# Reading a nanobody interface with the zinc chelation protein SecC

A phenylalanine sits on a strand of the target, the zinc chelation protein SecC from Actinomycetes, in a site that mixes hydrophobic side chains with acidic ones. The binder is a nanobody. Every structure and effect described here is a computed prediction, and none rests on a binding measurement.

Target sequence: MTTKAWPCPCGGETYATCCGELHDGVRQATTAEELMRSRYSAYVRRNANYVFRSWHPRTRPTNVDDDSPVFTRLEILDVVDGGEDDTEGIVEFRAHFMDDGMTGELHERSRFTRKAGRWVYLDALPLE

Starting nanobody: EVQLLESGGGLVQPGGSLRLSCAASGFTFSDYLMSWVRQAPGKGPEWVSGISPRPNYFYYAASVKGRFTISRDNSKNTLYLQMNSLRAEDTAVYYCARSFRRGGKWWLDPRGQGTLVTVSS

Folding the sequences together gives this model.
């Protein structure tokens, strides 16, 4: 039985050594952008547990909704702060998808912060 | 009662642009996904575009993606459709609708009279 080396959904190389390590808890995201990419990959793979655990407790929903569309491509539009030495960061992105034969995009300007040294998703900012 | 009032239609040459508006009342606009639906002469209705409440999700039929942009202003209870690079095939009456996404399927509730868009050289 052989597992193929699939590309990481986020646009990185191999899932197993990219977002897979974050999902398995082998390592933590070092930047807000890396965290954002790992959450995108978690949505693609329907890993609701990772989506929940990477969400700030104060702002996260009681349950992670698994009714998300089938995402097909991630496009990073802007990154403000969120580096290895920062405590806050903003990532603006488009996640393209297919839904019921239609095409679409999720466009969000997302805030990230550190909680106990780990990057987590905080909330969304207005696009305008 | 739920009211949706479309405007902004008219006659335009191929390649031209129009901006449609939909004024909403009688419900909490910011809680609803909204859609544009069009009906060309002699044809059934065709879903065109949709937008989530916040908004953060934007949906387009393949025939209009890249040319049409849906938007909303929740403070004005207004839905918009910017239509660029118009083609004869876009000729239709355009309706806005409240919409619902359940189990990956879309359901539409159009209530207005629509606004006519004619694309002709």
């Amino acid at each position: 039985m052989t597992t193929k080396a699939w590309p990481c959904p986020c646009g990185g190389e191999t899932y197993a050594t990219c977002c897979g390590e974050l999902h398995d808890g082998v390592r933590q995201a070092t930047t807000a952008e890396e965290l954002m990419r790992s959450r995108y990959s978690a949505y693609v793979r329907r890993n609701a547990n990772y989506v929940f655990r990477s969400w700030h407790p104060r702002t996260r929903p009681t349950n992670v909704d698994d009714d998300s569309p089938v995402f097909t491509r991630l496009e990073i539009l802007d990154v403000v702060d969120g580096g290895e030495d920062d405590t806050e960061g903003i990532v603006e992105f488009r996640a393209h998808f297919m839904d019921d034969g239609m095409t679409g995009e999720l466009h969000e300007r997302s805030r990230f912060t550190r909680k106990a040294g780990r990057w987590v998703y905080l909330d969304a900012l207005p696009l305008e | 009662e739920v009211q949706l009032l479309e405007s902004g239609g008219g006659l335009v040459q191929p390649g031209g642009s129009l901006r449609l508006s939909c004024a909403a009342s009688g419900f909490t606009f910011s809680d609803y996904l909204m859609s544009w639906v069009r009906q060309a002469p002699g044809k059934g209705p065709e879903w065109v575009s949709g937008i989530s409440p916040r908004p953060n999700y934007f949906y387009y039929a393949a025939s209009v993606k890249g040319r049409f942009t849906i938007s909303r202003d929740n403070s004005k209870n207004t839905l918009y459709l910017q239509m660029n690079s118009l083609r004869a095939e876009d000729t239709a009456v355009y309706y806005c609708a409240r919409s619902f996404r359940r189990g990956g399927k879309w359901w539409l509730d159009p209530r207005g009279q629509g606004t006519l868009v004619t694309v002709s050289s």

Numbering runs sequentially along each chain, without an antibody scheme. At the start, the nanobody's CDR2 and adjoining framework pair backbone to backbone with target Thr103, Glu105 and His107, while CDR3 reaches target Asp67, Asp99 and Met102. Each variant puts one substitution into the best design so far.

## 1. W106E

Would the W106E variant be predicted to bind more weakly than the starting design, or more strongly?

Result: Probably neither; they are roughly equal, and the substitution is not kept. In CDR3, Trp106 rests against target Met102, whereas glutamate finds no lasting partner. Binder Lys105 may compensate by contacting target Met102 and the Asp100 backbone, although binder Arg101 loses its salt bridge to target Asp99.

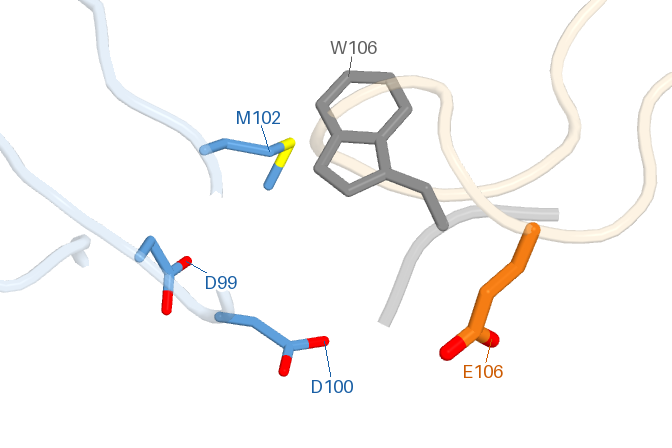
W106E is shown with the old side chain gray, the new one orange, and target Asp99, Asp100 and Met102 blue. These views use one predicted model apiece and draw its polar contacts as dashes; a bond that most other predictions lack is treated as absent in the text.

## 2. N56R

Hypothetically, would N56R make this nanobody a worse binder or a better one?

Result: Worse, by prediction, so Asn56 stays. This CDR2 asparagine lies against target Leu106 and shares a backbone hydrogen bond with target His107. Arginine preserves both and also touches target Glu108, so the contacts do not explain the decline.

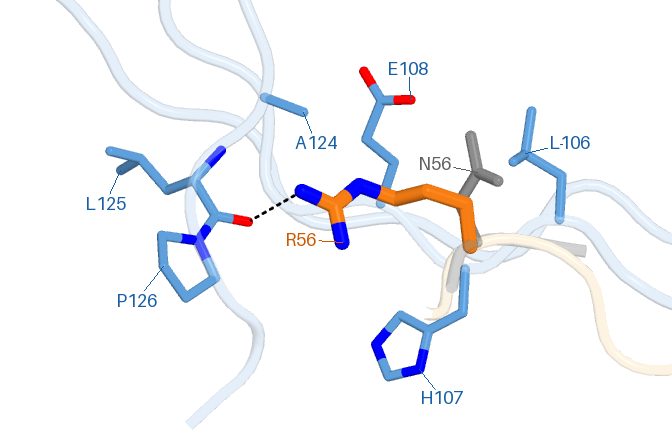
N56R is shown with target Leu106, His107, Glu108 and Ala124.

## 3. N56H

Can you tell whether N56H improves or worsens predicted binding?

Result: It worsens it, and is dropped. Histidine keeps the backbone pairing and adds a hydrogen bond to the backbone of target His107, but loses contact with target Leu106. The added bond apparently cannot offset a poorer fit.

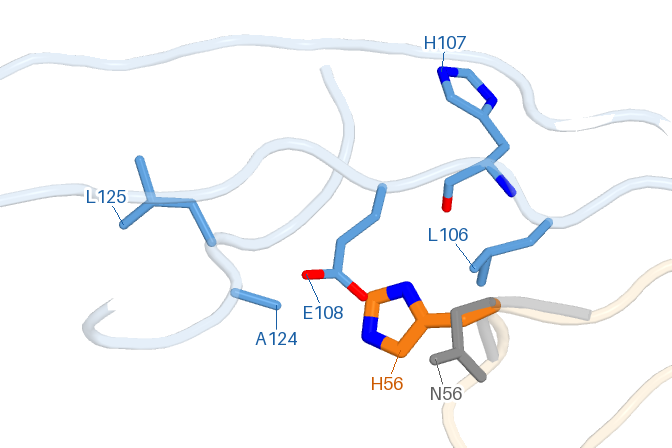
N56H is shown with target Leu106, His107, Glu108 and Ala124.

## 4. N56P

Would the N56P variant be expected to bind more weakly than the best design so far, or more strongly?

Result: Far more weakly, most likely, and it is discarded. No reliable binding arrangement emerges. Proline lacks an amide hydrogen and restricts the backbone, which could disrupt the pairing that binder Asn56 makes with target His107.

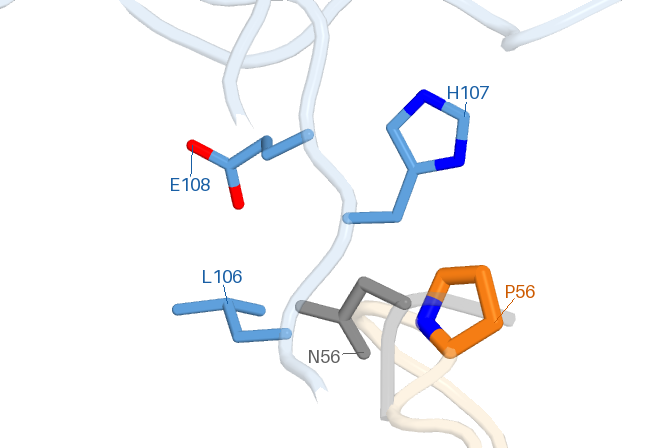
N56P is laid onto the earlier design's pose, beside target Leu106, His107 and Glu108.

## 5. N56L

Would N56L make the modelled binding worse or better?

Result: Worse, so asparagine remains. Leucine retains the backbone bond to target His107 but leans on target Glu108 instead of Leu106. A hydrocarbon beside an acid may be a poor trade for the compact asparagine's fit.

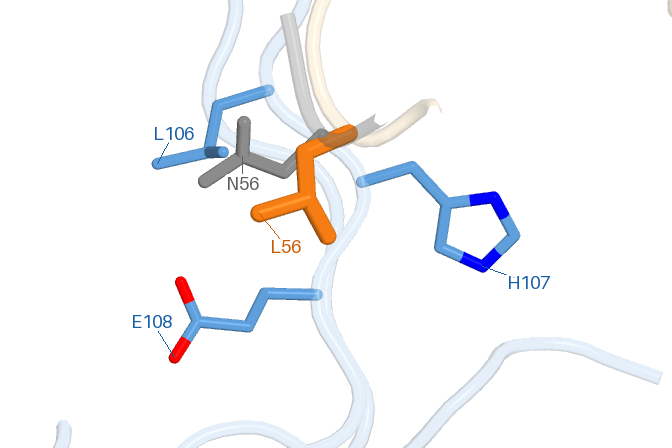
N56L is shown with target Leu106, His107 and Glu108.

## 6. Y57L

Does Y57L improve or worsen predicted binding?

Result: It worsens it greatly, and Tyr57 stays. This CDR2 tyrosine nestles against target Pro69, Phe97 and Leu106. With leucine, the nanobody cannot be placed with confidence, suggesting that hydrophobicity alone does not replace the broad ring.

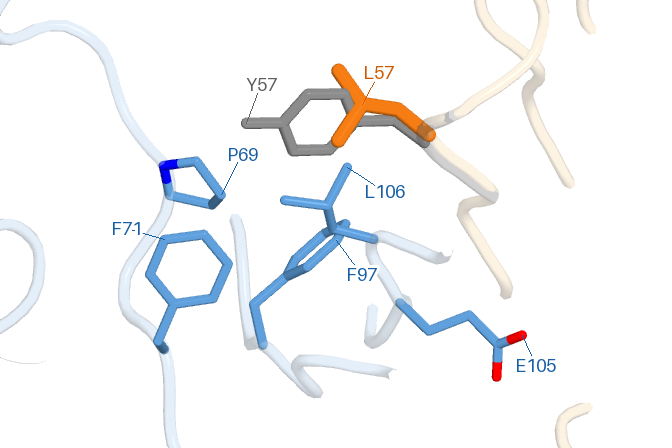
Y57L is shown with target Pro69, Phe71, Phe97 and Leu106.

## 7. K105A

Would K105A give weaker or stronger computed binding than the best design so far?

Result: Probably neither, and lysine is retained. In CDR3, Lys105 only grazes target Asp100, and alanine makes no persistent contact. There seems to be little to lose here, despite the opposite charges.

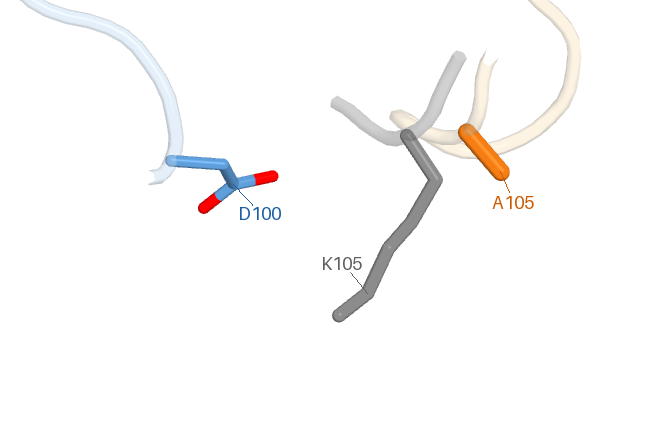
K105A is shown with target Asp100.

## 8. Y57E

Hypothetically, would Y57E leave the nanobody worse or better at binding?

Result: Much worse, by prediction, and it is rejected. The complex has no dependable geometry. Glutamate removes the ring and brings a charge toward hydrophobic target Pro69, Phe97 and Leu106, where shedding its water would probably be costly.

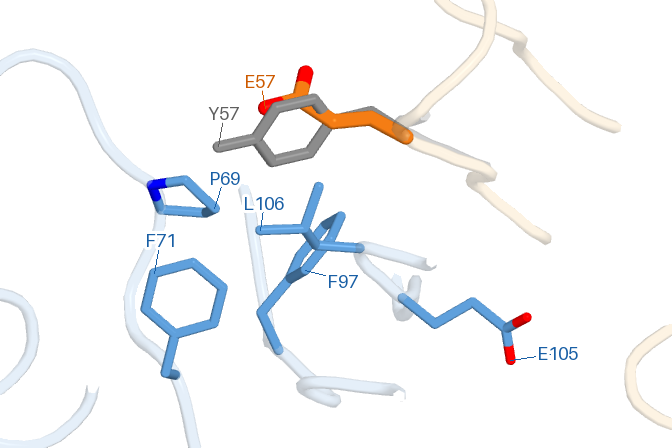
Y57E is laid onto the earlier design's pose, beside target Pro69, Phe97, Glu105 and Leu106.

## 9. P55W

Can you tell whether P55W helps or harms modelled binding?

Result: It harms it severely, so Pro55 stays. This CDR2 proline merely brushes target Leu127, yet tryptophan leaves the nanobody's placement uncertain. So faint a contact hardly explains the loss; proline may shape the loop, or tryptophan may be too bulky.

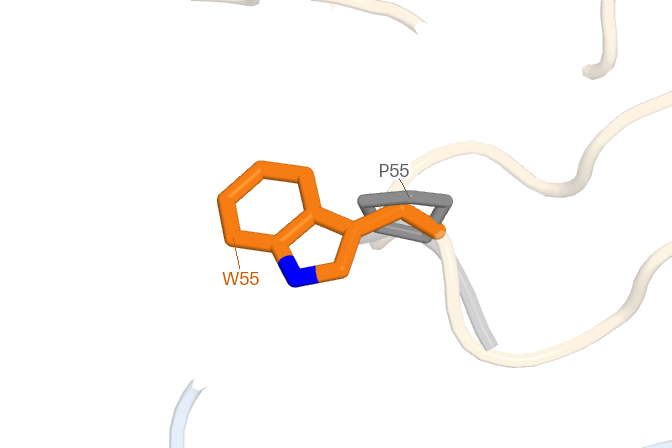
P55W is shown with no target residue close enough to be drawn.

## 10. R101T

Would the R101T variant be predicted to bind more weakly or more strongly?

Result: Probably neither; it is about level and is not adopted. In CDR3, Arg101 forms salt bridges with target Asp67 and Asp99 and a hydrogen bond to the Asp67 backbone. Threonine gives these up, but a new backbone bond between binder Ala62 and target Gly101 may compensate.

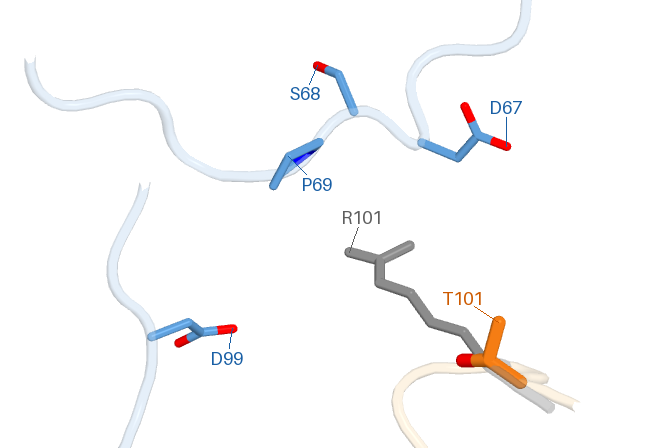
R101T is shown with target Asp67, Ser68, Pro69 and Asp99.

## 11. Y59T

Would Y59T make the computed binding worse or better?

Result: Better, and this becomes the best design so far. In CDR2, Tyr59 contacts target Phe97, while the smaller threonine touches both Phe97 and Met102. Binder Trp47 now meets target Asp100, binder Tyr57 hydrogen-bonds to target Asp99, and the backbone of binder Gly103 bonds to target Asp67.

Contacts are lost between binder Phe58 and target His107, and between binder Trp106 and target Met102. Removing the large ring plausibly lets the surfaces settle into a better overall fit.

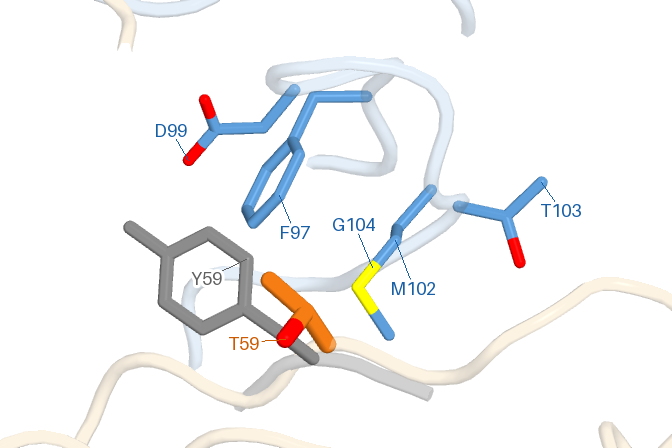
Y59T is shown with target Phe97, Asp99 and Met102.

## 12. T59V

Does T59V improve or worsen predicted binding?

Result: It improves it, and Val59 is carried forward. Valine has nearly threonine's shape, with a methyl in place of the hydroxyl. It touches the same target residues, Phe97 and Met102, and probably suits their nonpolar surfaces better. Binder Ala61 also gains contact with target Met102, and binder Arg101 now presses against target Asp67.

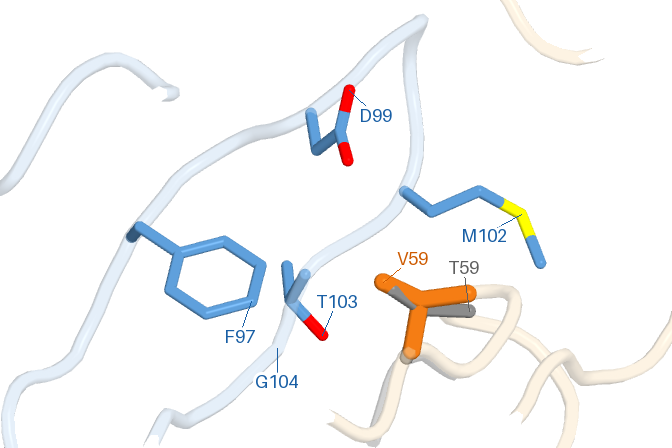
T59V is shown with target Phe97, Asp99 and Met102.

## 13. Y57I

Would the Y57I variant be expected to bind more weakly than the best design so far, or more strongly?

Result: More weakly, most likely, so tyrosine is kept. Isoleucine still reaches target Phe97 and Leu106 but loses target Pro69 and Asp99, including the hydrogen bond. New contacts from binder Phe58 to target Glu105 and binder Val59 to target Gly104 apparently fall short of replacing them.

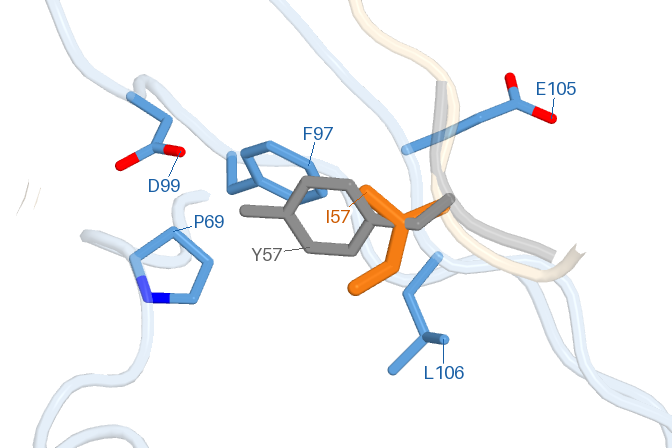
Y57I is shown with target Pro69, Phe97, Asp99 and Leu106.

## 14. Y57V

Hypothetically, would Y57V make binding worse or better?

Result: Worse, as modelled, and it is set aside. Of the tyrosine's partners, valine keeps only target Phe97, probably being too short for the rest. Binder Phe58 and Val59 gain the same contacts as with Y57I, while binder Arg101 loses its close packing against target Asp67.

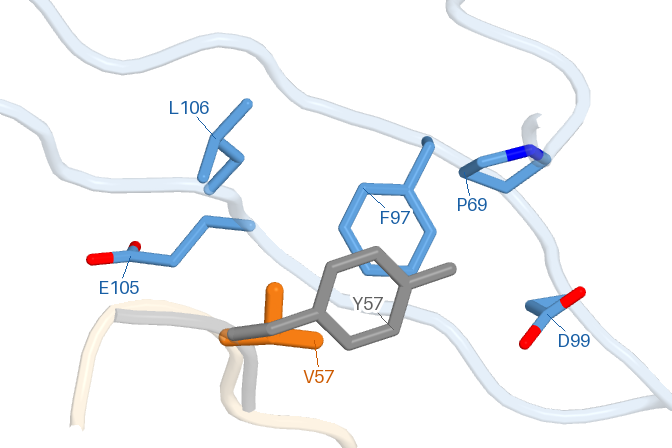
Y57V is shown with target Pro69, Phe97, Asp99 and Leu106.

## 15. R101Q

Can you tell whether R101Q improves or worsens computed binding?

Result: It worsens it greatly, so Arg101 stays. No trustworthy bound structure emerges. Neutral glutamine cannot reproduce the salt bridges to target Asp67 and Asp99, but R101T loses them without evident cost in the starting design. The Val59 design may depend more on arginine, though these variants differ in both background and side chain, leaving the cause open.

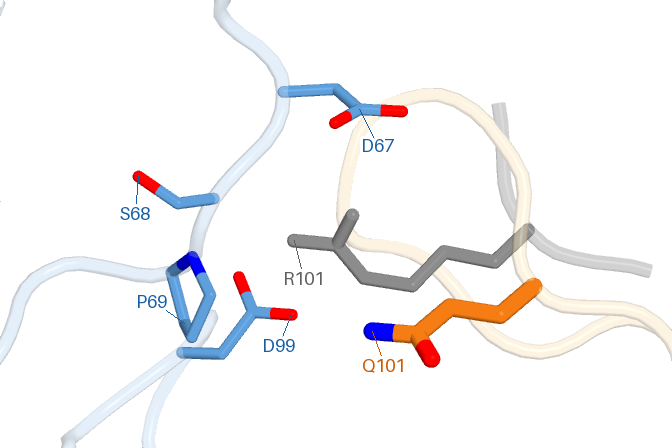
R101Q is shown with target Asp67, Ser68, Pro69 and Asp99.

## 16. Y57D

Would the Y57D variant be predicted to bind more weakly or more strongly?

Result: Far more weakly, most likely, and it is not kept. The nanobody finds no convincing position on the target. Aspartate probably cannot cover target Pro69, Phe97 and Leu106 as tyrosine does, and it may repel target Asp99.

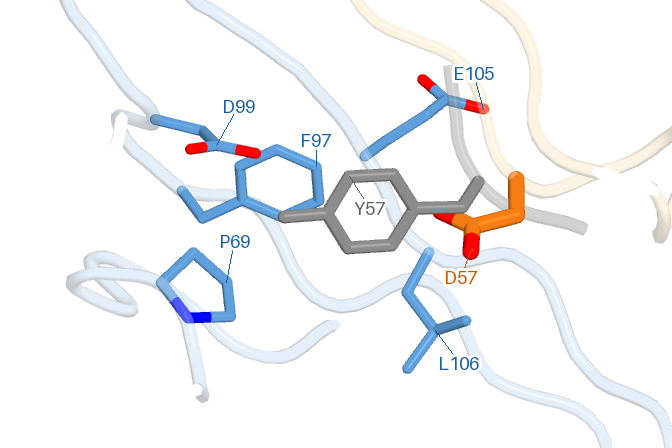
Y57D is laid onto the earlier design's pose, beside target Pro69, Phe97, Asp99 and Leu106.

## What this target wants from a binder

The best design overall differs from the start only by Y59V, reached through threonine. It is predicted to bind far better, with a confidently modelled interface.

Final nanobody: EVQLLESGGGLVQPGGSLRLSCAASGFTFSDYLMSWVRQAPGKGPEWVSGISPRPNYFVYAASVKGRFTISRDNSKNTLYLQMNSLRAEDTAVYYCARSFRRGGKWWLDPRGQGTLVTVSS

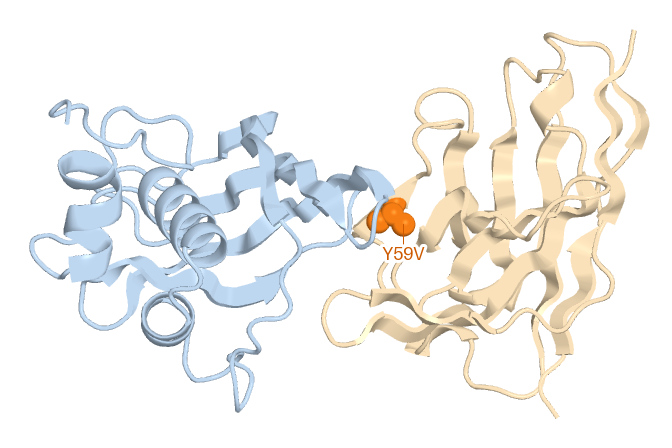
The final complex is shown with the target pale blue, the binder pale orange and the Y59V side chain as orange spheres.

The predictions favor a binder whose backbone at Asn56, Phe58 and Tyr60 pairs with target His107, Glu105 and Thr103. Along that stretch, they favor compact asparagine at 56, tyrosine at 57 to span target Pro69, Phe97 and Leu106 and bond to Asp99, and a small hydrophobic side chain at 59 against target Phe97 and Met102. Binder Trp47 and Ala61 also flank that methionine. In CDR3, arginine at 101 is favored opposite target Asp67 and Asp99, at least alongside binder Val59.

The predictions argue against larger side chains or proline at binder position 56, aliphatic or acidic residues at 57, tryptophan at 55 and glutamine at 101. K105A and W106E look neutral in the starting design, but both positions contact the target in the final one, so that tolerance may not carry over.